The target was peptide methionine sulfoxide reductase MsrA, an enzyme that repairs oxidized methionine in proteins. Its binding site combined helical surfaces with several loops and the C-terminal tail.

Target sequence: MKSTQAESAEPVGHQASIPAGFSPTEWFKSHPVEASRLRTATFGAGCFWGVESTFQAIEGVTHTAVGYSGGTSANPTYKQVCSDGTGHAEVIELLFDPAVVSYDALLGVFWANHNPTTLNRQGPDIGTQYRSAIFFHDTEQRDAAEKSKAALAESGKWGARPIVTQIAPARPFYLAEEHHQRYLEKRGLTHCHTP

Starting nanobody sequence: EVQLVESGGGLVQAGGSLRLSCAASGFDVRLQRMGWYRQAPGKQRVVVASIIVSGGTYYSNSVKGRFTISRDNAKNTVYLQMNSLKPEDTAVYYCAKLFNFWGSAGEDAVDYWGQGTQVTVSS

In silico complex, binder last:
Amino acid sequence: MKSTQAESAEPVGHQASIPAGFSPTEWFKSHPVEASRLRTATFGAGCFWGVESTFQAIEGVTHTAVGYSGGTSANPTYKQVCSDGTGHAEVIELLFDPAVVSYDALLGVFWANHNPTTLNRQGPDIGTQYRSAIFFHDTEQRDAAEKSKAALAESGKWGARPIVTQIAPARPFYLAEEHHQRYLEKRGLTHCHTP
Amino acid sequence: EVQLVESGGGLVQAGGSLRLSCAASGFDVRLQRMGWYRQAPGKQRVVVASIIVSGGTYYSNSVKGRFTISRDNAKNTVYLQMNSLKPEDTAVYYCAKLFNFWGSAGEDAVDYWGQGTQVTVSS
């Protein structure tokens, strides 16, 4: 039987969810050892229900929560955010283990899974809350995000359309209502809107 | 470069079965919402089945109970098992890579299309 190395080096093969009602920030207050190992990432890319299910599937993403960030109002409700008056985006905020998955890999998933050329909309979802956004938590993330945005623009995937993704410092994250957490998983759905 | 290559189409008698395969390259099917669409002669291309990252599946009413979408992550391949085939199932079938962060399953949700494979069901 091999000793501690295999157990300590084993990739996270199953993810622990943040308990209902916690944000990553609140979770870290009670888990300081994990806070020293894990990193936070925050993305907006349209309806956060589909965004959460995607990131939850990535090995090394240990915790996810959906919510609102990037705007000015405190403690916004879903209805207030949808009024388009708060400036908040729908976002996922997640914890990841950089020894298992890199921030660059998370950026790859982000870019591959939405249209980043439509200002303040994502497909059928129109409004500033559905904007493409990267909220960085340190300068390394800012630099990686900017480099990846430039690389996407240079790739030609979107032709002459500019990449309109907001890259900005992370601001307070406001946890969305519990029924929004893991919404697609809880309901057995594959998409937000009927075909 | 993203590529989707369908195979397994052909002529089959009503009541028969076919399995369509979609070999993907340039991305990891484990992390992508994938779908099968079909276009009957003179009709628009419509979703038949889809599978999301968590493994949840969707089927149109016309194929529920007869068709099964699945994937083999090791082979980076998506399948459509088509049983109890009917003449109405005659169409060109397309594999699709969808945007994960899209709120619908219409054609506008599709990032990349395969070239299509013909399925013909004779009565």
């Amino acid at each position: 039987m091999k000793s501690t190395q295999a157990e300590s080096a084993e990739p996270v093969g199953h993810q622990a969810s943040i308990p209902a009602g916690f944000s990553p920030t609140e979770w870290f207050k009670s888990h300081p050892v994990e806070a020293s190992r894990l990193r936070t990432a925050t993305f907006g890319a349209g309806c956060f229900w589909g965004v959460e299910s995607t990131f939850q599937a990535i090995e090394g993403v240990t915790h996810t929560a959906v919510g609102y960030s990037g705007g000015t109002s405190a403690n916004p409700t879903y209805k207030q955010v949808c009024s388009d008056g708060t400036g908040h985006a729908e976002v996922i905020e997640l914890l990841f283990d950089p020894a298992v998955v890199s921030y660059d890999a998370l950026l790859g998933v982000f870019w591959a899974n939405h249209n980043p050329t439509t200002l303040n909309r994502q497909g059928p979802d129109i409004g500033t809350q559905y904007r493409s956004a990267i909220f960085f938590h340190d300068t390394e993330q800012r630099d990686a995000a900017e480099k990846s945005k430039a690389a996407l623009a240079e790739s030609g995937k979107w032709g002459a359309r500019p990449i309109v993704t907001q890259i900005a410092p992370a601001r307070p994250f406001y946890l969305a209502e519990e029924h929004h957490q893991r919404y697609l998983e809880k309901r057995g759905l594959t998409h937000c809107h009927t075909p | 470069e993203v590529q989707l290559v369908e195979s397994g189409g052909g002529l089959v008698q009503a009541g028969g079965s076919l399995r369509l395969s979609c070999a993907a390259s340039g991305f990891d099917v484990r992390l992508q919402r994938m779908g099968w669409y079909r276009q009957a002669p003179g009709k628009q291309r419509v979703v038949v089945a889809s599978i999301i990252v968590s493994g949840g599946t969707y089927y149109s009413n016309s194929v529920k109970g007869r068709f099964t979408i699945s994937r083999d992550n090791a082979k980076n391949t998506v399948y459509l098992q088509m049983n109890s085939l009917k003449p109405e199932d005659t169409a060109v079938y397309y594999c699709a890579k969808l945007f994960n962060f899209w709120g619908s399953a219409g054609e506008d949700a599709v990032d990349y299309w395969g070239q299509g494979t013909q399925v013909t069901v004779s009565s």

All structures and binding outcomes here were computational estimates, and none was measured. Residues are numbered sequentially along each chain, not by an antibody scheme.

At the start, the binder's CDR3 loop set Phe99, Asn100 and Phe101 around target Asn113, while CDR2 lay against the target's tail. Each round made swaps in the incumbent, the best design so far, and they were carried forward only if the variant outranked it.

In round 1, Phe101Ile with Tyr112Arg greatly weakened the predicted interaction. Binder Phe101 had filled a pocket lined by target Ala45, Gly50, Val51, Thr54, Phe55, Asn113 and His114, and binder Tyr112 had rested on target Lys157. The variant could not be placed reliably. Branched isoleucine may have fitted the pocket poorly, or arginine may have been repelled by the lysine.

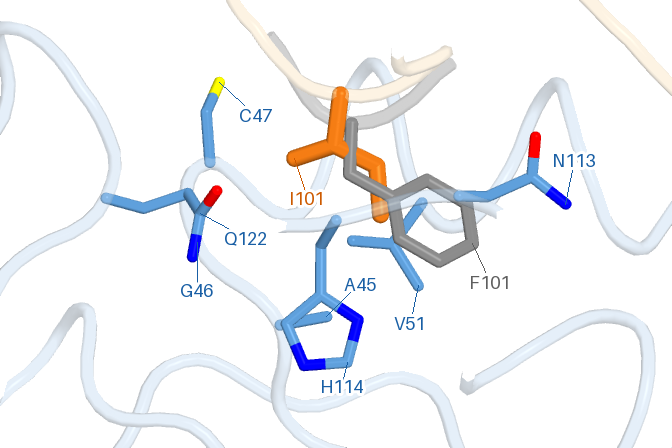
Phe101Ile is shown near target Ala45, Val51, Asn113 and His114, with the old side chain gray, the new one orange and target residues blue. Throughout, dashed lines are the polar contacts of just the one model drawn; the text goes by what most predictions agree on, which may be fewer bonds.

The short version for round 2, Trp102Gly and Gly103Met in CDR3, was likely little change in binding. The tryptophan's packing on target Gln122, Gly123 and Pro124 disappeared, and the pose shifted. Position 103 traded a backbone hydrogen bond to target His193 for packing against Gly50, Leu184, Thr190 and His191. Gains and losses plausibly cancelled, and the incumbent stayed.

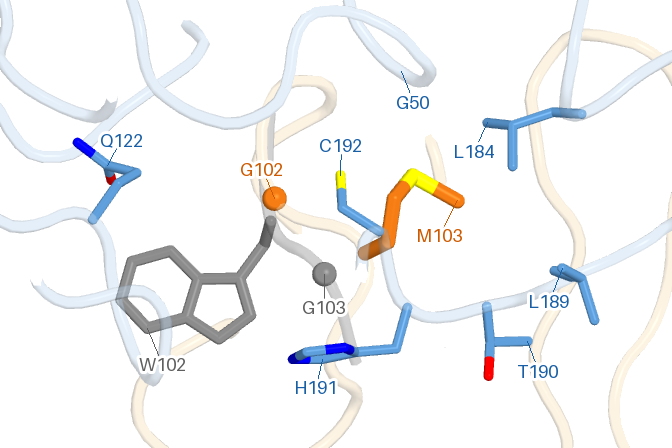
Gly103Met and Trp102Gly are shown with target Gly50, Gln122, Leu184, Thr190 and His191.

Round 3 combined Arg33His, Tyr58Val, Phe101Val and Ser104Arg, and their computed effect was to weaken binding. No dependable pose emerged. Binder Arg33 and Ser104 had only grazed the target, so suspicion fell on the valines, which removed aromatic rings from the tail and the pocket.

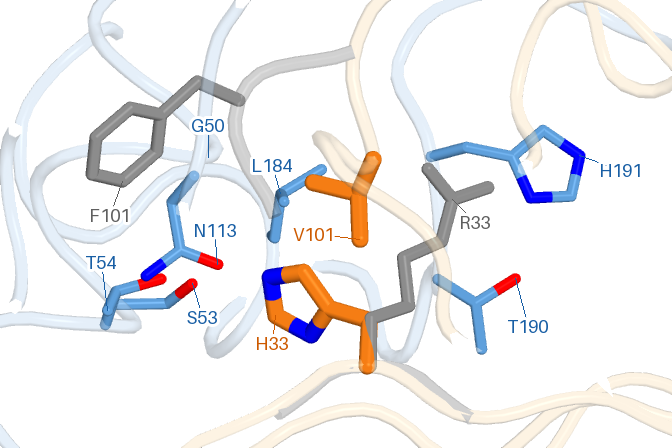
Phe101Val and Arg33His are laid onto the earlier pose beside target Thr54, Asn113, Thr190 and His191.

Once Phe101Trp was introduced alone in round 4, the nanobody became a weaker predicted binder, with an uncertain pose. Aromatic character was apparently not enough: the larger indole probably did not fit where phenylalanine had.

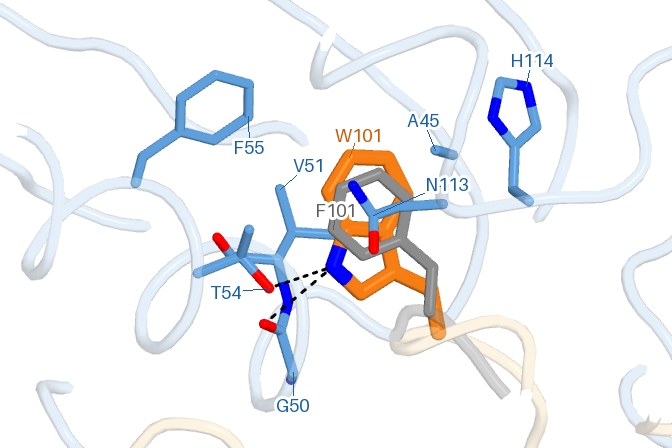
Phe101Trp is shown among target Ala45, Val51, Thr54, Phe55 and His114.

With Arg33His in CDR1 and Ala105Leu in CDR3, the modelled grip tightened in round 5. Both positions had been marginal contacts. Now histidine lay against target Thr190 and leucine against target His191, although binder Lys97 lost its hydrogen bond to the backbone of target Ala112. Fuller coverage of the tail likely outweighed that loss, and both swaps entered the incumbent.

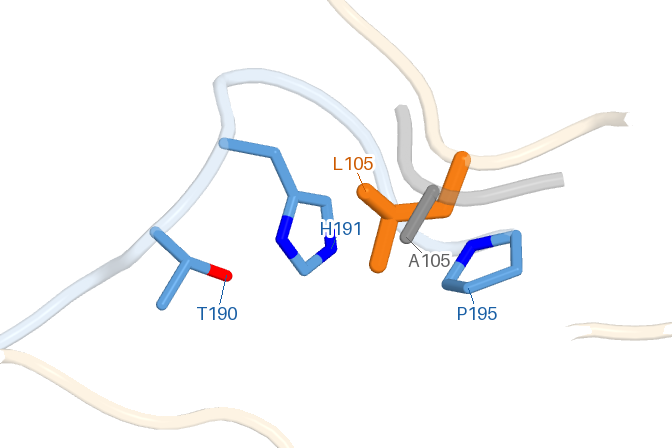
Ala105Leu is shown with target Thr190, His191 and Pro195.

In round 6, Arg30Asn, Gly56Phe, Gly103Asn and Tyr112Phe appeared detrimental to predicted binding. Binder Phe56 reached target Glu185 and Gly188. Binder Asn103 gained a hydrogen bond to target Asp125 but lost the backbone bond to Cys192, and the other two positions gave up faint contacts. The added contacts may not have repaid the disturbed backbone pairing.

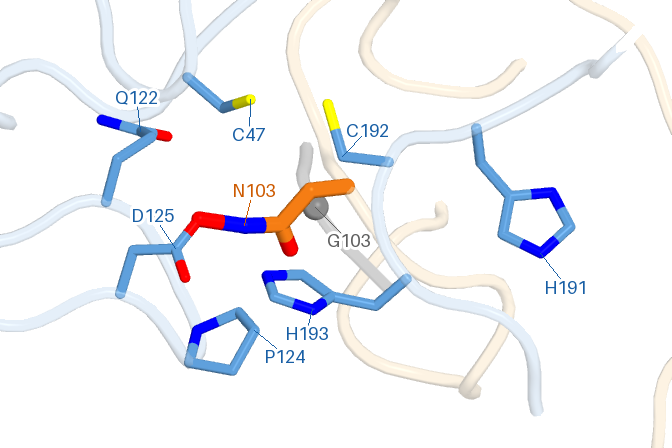
Gly103Asn is shown with target Cys47, Asp125, Cys192 and His193.

In the Gly103His, Ser104Met and Asp111Tyr variant of round 7, the computed interaction was much weakened, leaving no trustworthy pose. These CDR3 positions had supplied, respectively, backbone bonds to target Cys192 and His193, packing on Pro124, and a salt bridge to Lys157. Tyrosine could not preserve that bridge, and the added bulk may have crowded the loop.

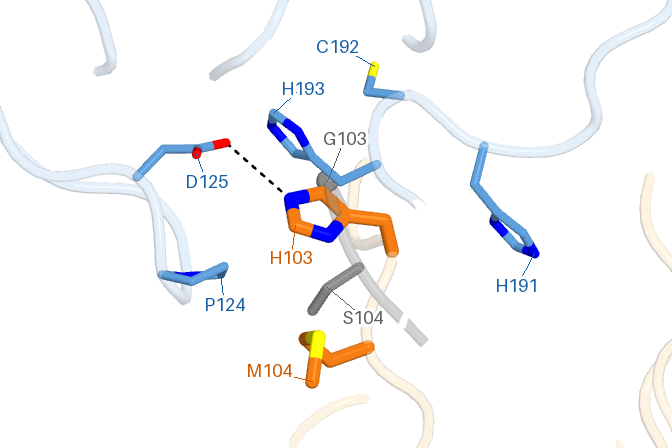
Gly103His and Ser104Met are shown with target Pro124, Asp125, Cys192 and His193.

For round 8, with Asp28Thr, Trp102Gly and Ser104Gly, the verdict was likely better binding, and all three were kept. Binder position 28 made no lasting contact either way, while the glycines gave up most of the packing around target Pro124. Elsewhere, target His191 gained a hydrogen bond from binder Ser50 and packing from binder Ile52, as binder Tyr58 moved from target Thr190 and His191 to Thr194. A slimmer CDR3 may have let the tail settle against CDR2.

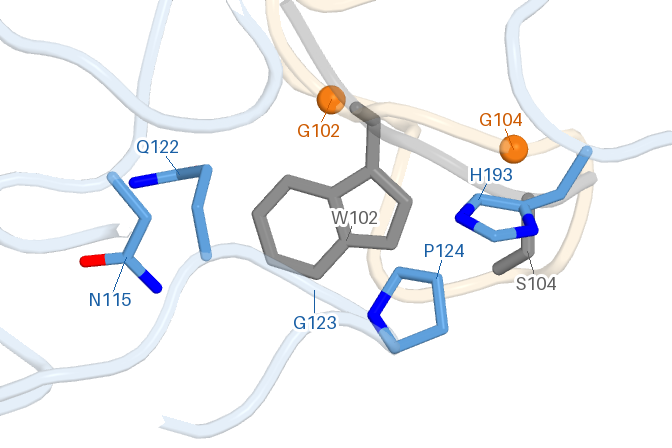
Trp102Gly and Ser104Gly are shown with target Asn115, Gln122, Pro124 and His193.

What Thr28Asp, Arg30Lys, His33Arg and Leu105Ala did in round 9 was sharply weaken predicted binding. Alanine lost the leucine's hold on target His191 and Pro195, and the tail contacts of binder Val47, Ser50 and Ile52 went too. Binder position 30 also left target Pro11. The pattern suggested that Leu105 helped seat the tail, though its effect was not isolated.

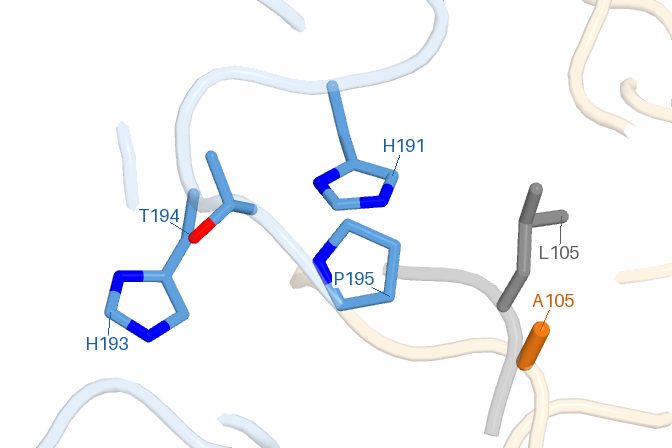
Leu105Ala is shown with target His191, His193, Thr194 and Pro195.

Round 10 introduced only Gly104Leu, and the design became a far weaker binder in the model. The glycine had merely brushed target His191 and His193, yet its replacement left no reliable pose. The loop probably needed a small or flexible residue here.

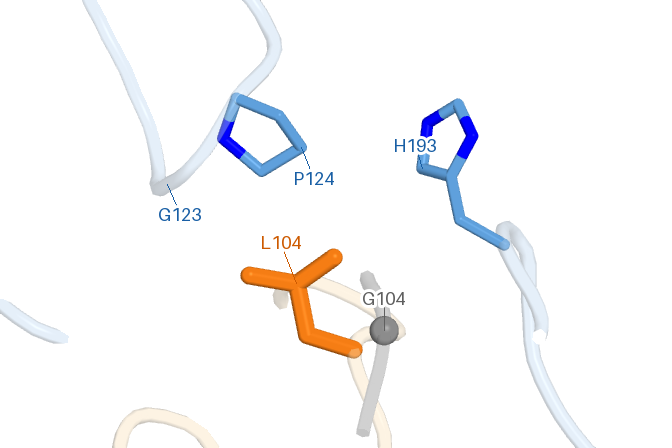
Gly104Leu is shown with target Gly123, Pro124 and His193.

The predicted grip of the Val29Phe variant tightened in round 11, making it the incumbent. This CDR1 position had no steady target contact before or after, so contacts did not explain the gain. Better packing within the nanobody was one possibility.

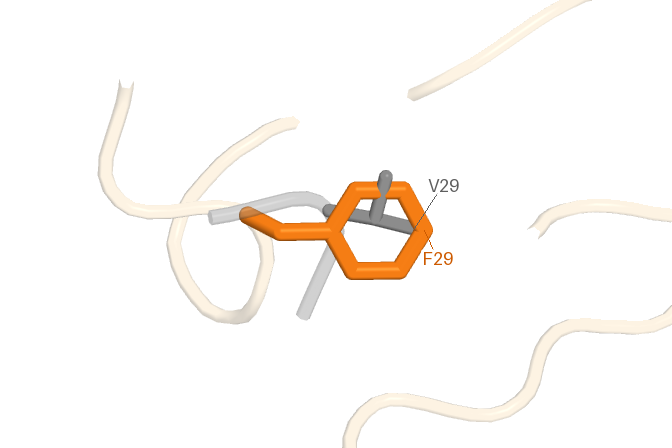
Val29Phe is shown with no target residue close enough to be drawn.

In round 12, Asn100Gln, Gly102Lys and Gly104Asn appeared highly detrimental to computed binding, and the variant had no convincing placement. Binder Asn100 had hydrogen-bonded to target Thr54 and Asn113. Glutamine's extra carbon could have misaligned that network, while replacing both glycines may have constrained the loop.

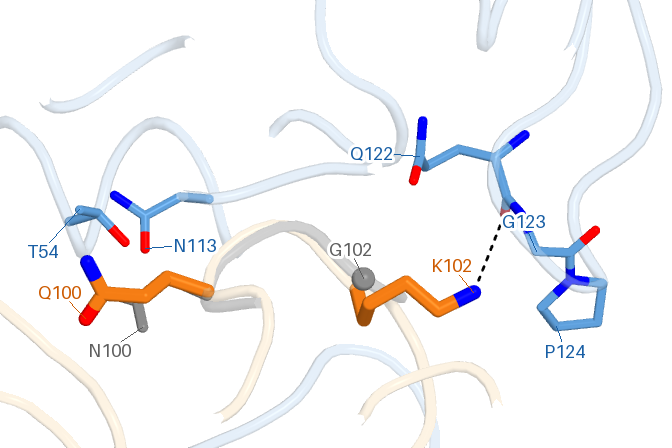
Asn100Gln and Gly102Lys are shown with target Thr54, Asn113, Gln122 and Pro124.

With Leu31Asp, Tyr58Thr, Leu98Val and Asn100Ser in round 13, the modelled interaction was greatly weakened. Binder position 31 lost target Ala57, position 58 lost target Thr194 and Pro195, and position 98 lost its faint contacts. Serine reduced the asparagine's network to a hydrogen bond with target Asn113. The pose shifted, and extra packing by binder Phe99 and Phe101 evidently did not compensate.

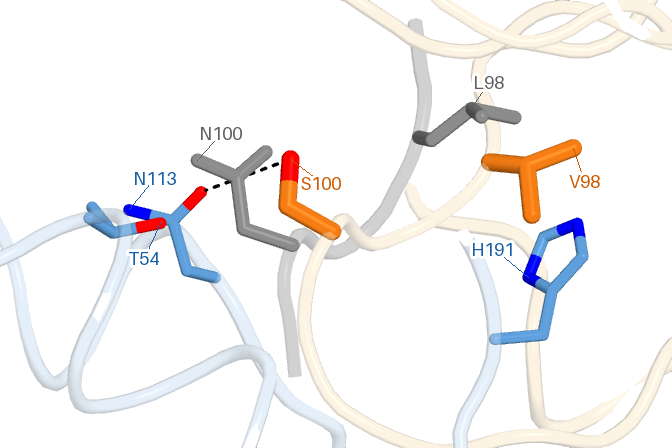
Asn100Ser and Leu98Val are shown with target Thr54, Asn113 and His191.

The short version for round 14, Tyr58Leu and Asp108Gly, was likely much worse binding. Leucine still met target Thr194 and Pro195 and added His191, while the aspartate had only skimmed the target loop around Gly123. Binder Gly103 lost its backbone bond to target Cys192, hinting at a disturbed CDR3, but the contacts hardly explained so large a drop.

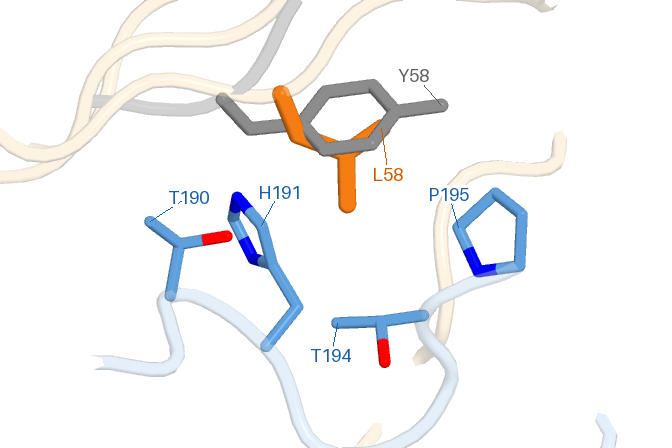
Tyr58Leu is shown with target Thr190, His191, Thr194 and Pro195.

Round 15 brought Tyr58Asn, Gly102Ala and Tyr112Met, whose predicted effect was to weaken binding severely. Asparagine met target Thr190 instead of Thr194 and Pro195, alanine made only slight contacts, and methionine lost target Lys157. Binder Ser50 and Ile52 also released target His191, suggesting a less well seated tail.

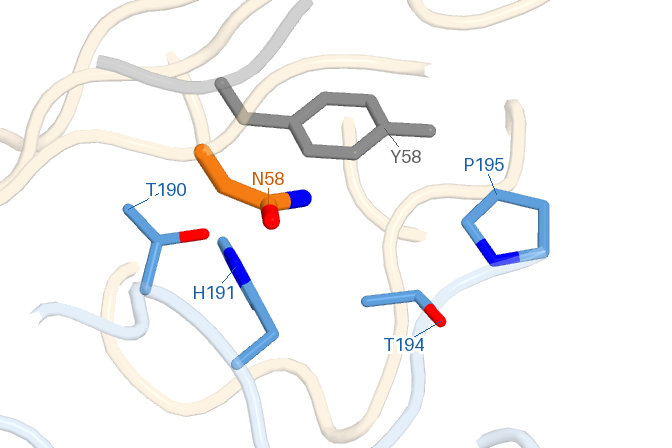
Tyr58Asn is shown with target Thr190, His191, Thr194 and Pro195.

Once Gln32Ser, Val53Ile, Ser54Thr and Ala109Ser were introduced in round 16, the nanobody became a tighter predicted binder and the new incumbent. In CDR2, the larger Ile53 packed against target Thr54, and the binder's own Thr54 grazed target Ser53. Binder Lys97 regained its bond to target Ala112, while Ser109 stayed out of contact. On the other hand, binder position 32 lost its hydrogen bond to target Asn113, and binder Asn100 stopped packing on target Thr54. Closer CDR2 packing on the helix may have helped, but no single swap could be credited.

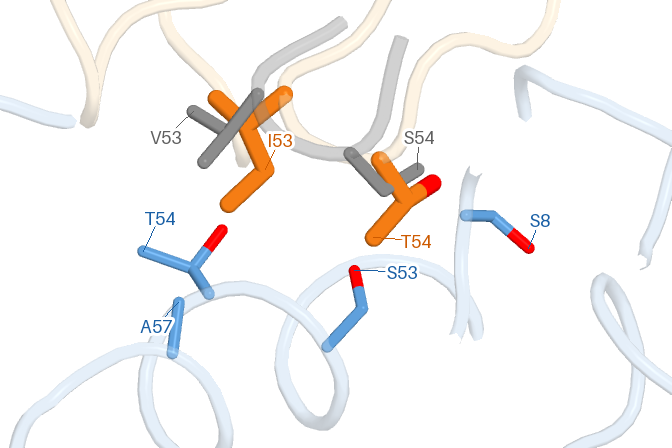
Val53Ile and Ser54Thr are shown with target Ser53, Thr54 and Ala57.

With Ser50Tyr, Tyr58Phe, Phe101Trp and Leu105Tyr in round 17, the computed grip loosened greatly, and no pose was credible. Tryptophan had already fared poorly alone. The new tyrosines may also have crowded target His191, where serine had hydrogen-bonded and leucine had packed.

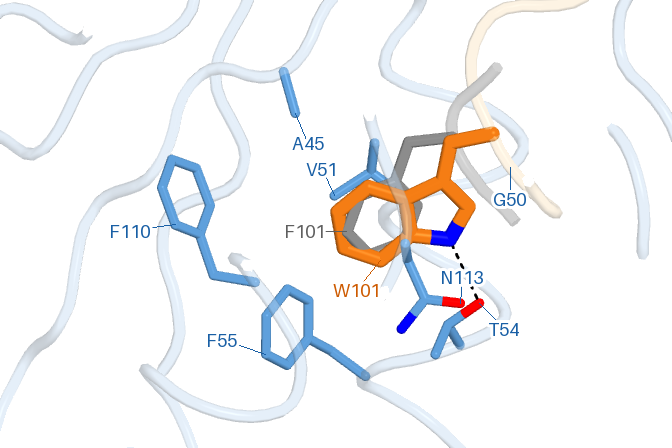
Phe101Trp is shown with target Ala45, Val51, Phe55, Phe110 and Asn113.

The best design overall came from round 16 and ranked far above the start in predicted binding. It carried Asp28Thr, Val29Phe, Gln32Ser, Arg33His, Val53Ile, Ser54Thr, Trp102Gly, Ser104Gly, Ala105Leu and Ala109Ser.

Final sequence: EVQLVESGGGLVQAGGSLRLSCAASGFTFRLSHMGWYRQAPGKQRVVVASIIITGGTYYSNSVKGRFTISRDNAKNTVYLQMNSLKPEDTAVYYCAKLFNFGGGLGEDSVDYWGQGTQVTVSS

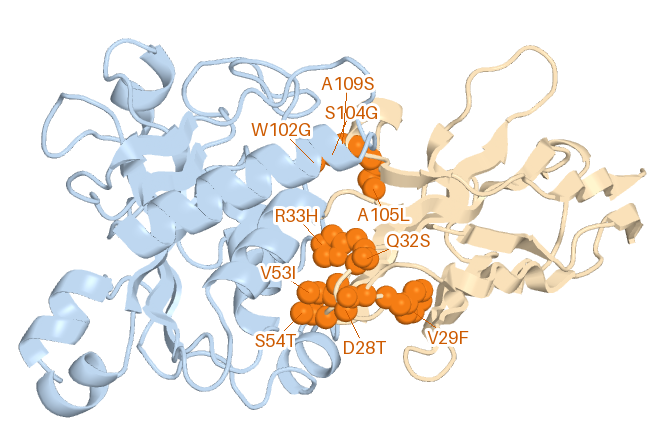
The whole final complex is shown with the target pale blue, the binder pale orange and side chains that differ from the start as orange spheres.

For this target, the predictions favored a binder anchored by Phe101 in the largely nonpolar pocket, with Asn100 hydrogen-bonding to target Thr54 and Asn113. Binder Phe99, never varied, packed alongside on target His114 and Trp158, while acidic Asp111 and aromatic Tyr112 met target Lys157. The target's tail was held by the binder's small polar Ser50, nonpolar Val47, Ile52 and Leu105, aromatic Tyr58 and the backbone of Gly103. The preferred binder also had glycines at 102 and 104, aliphatic Leu31 and Ile53 against the target helix, and Phe29 outside the interface.

The clearest things to avoid were tryptophan at binder position 101 and leucine at 104, each tested alone. Combined swaps also argued, less directly, against aliphatic residues at 101, other large residues at 104, and replacing Tyr58, Asn100, Leu105 or Asp111. Overall, the predictions favored keeping the turn after the anchor slim and placing nonpolar bulk where it could meet the tail and helix.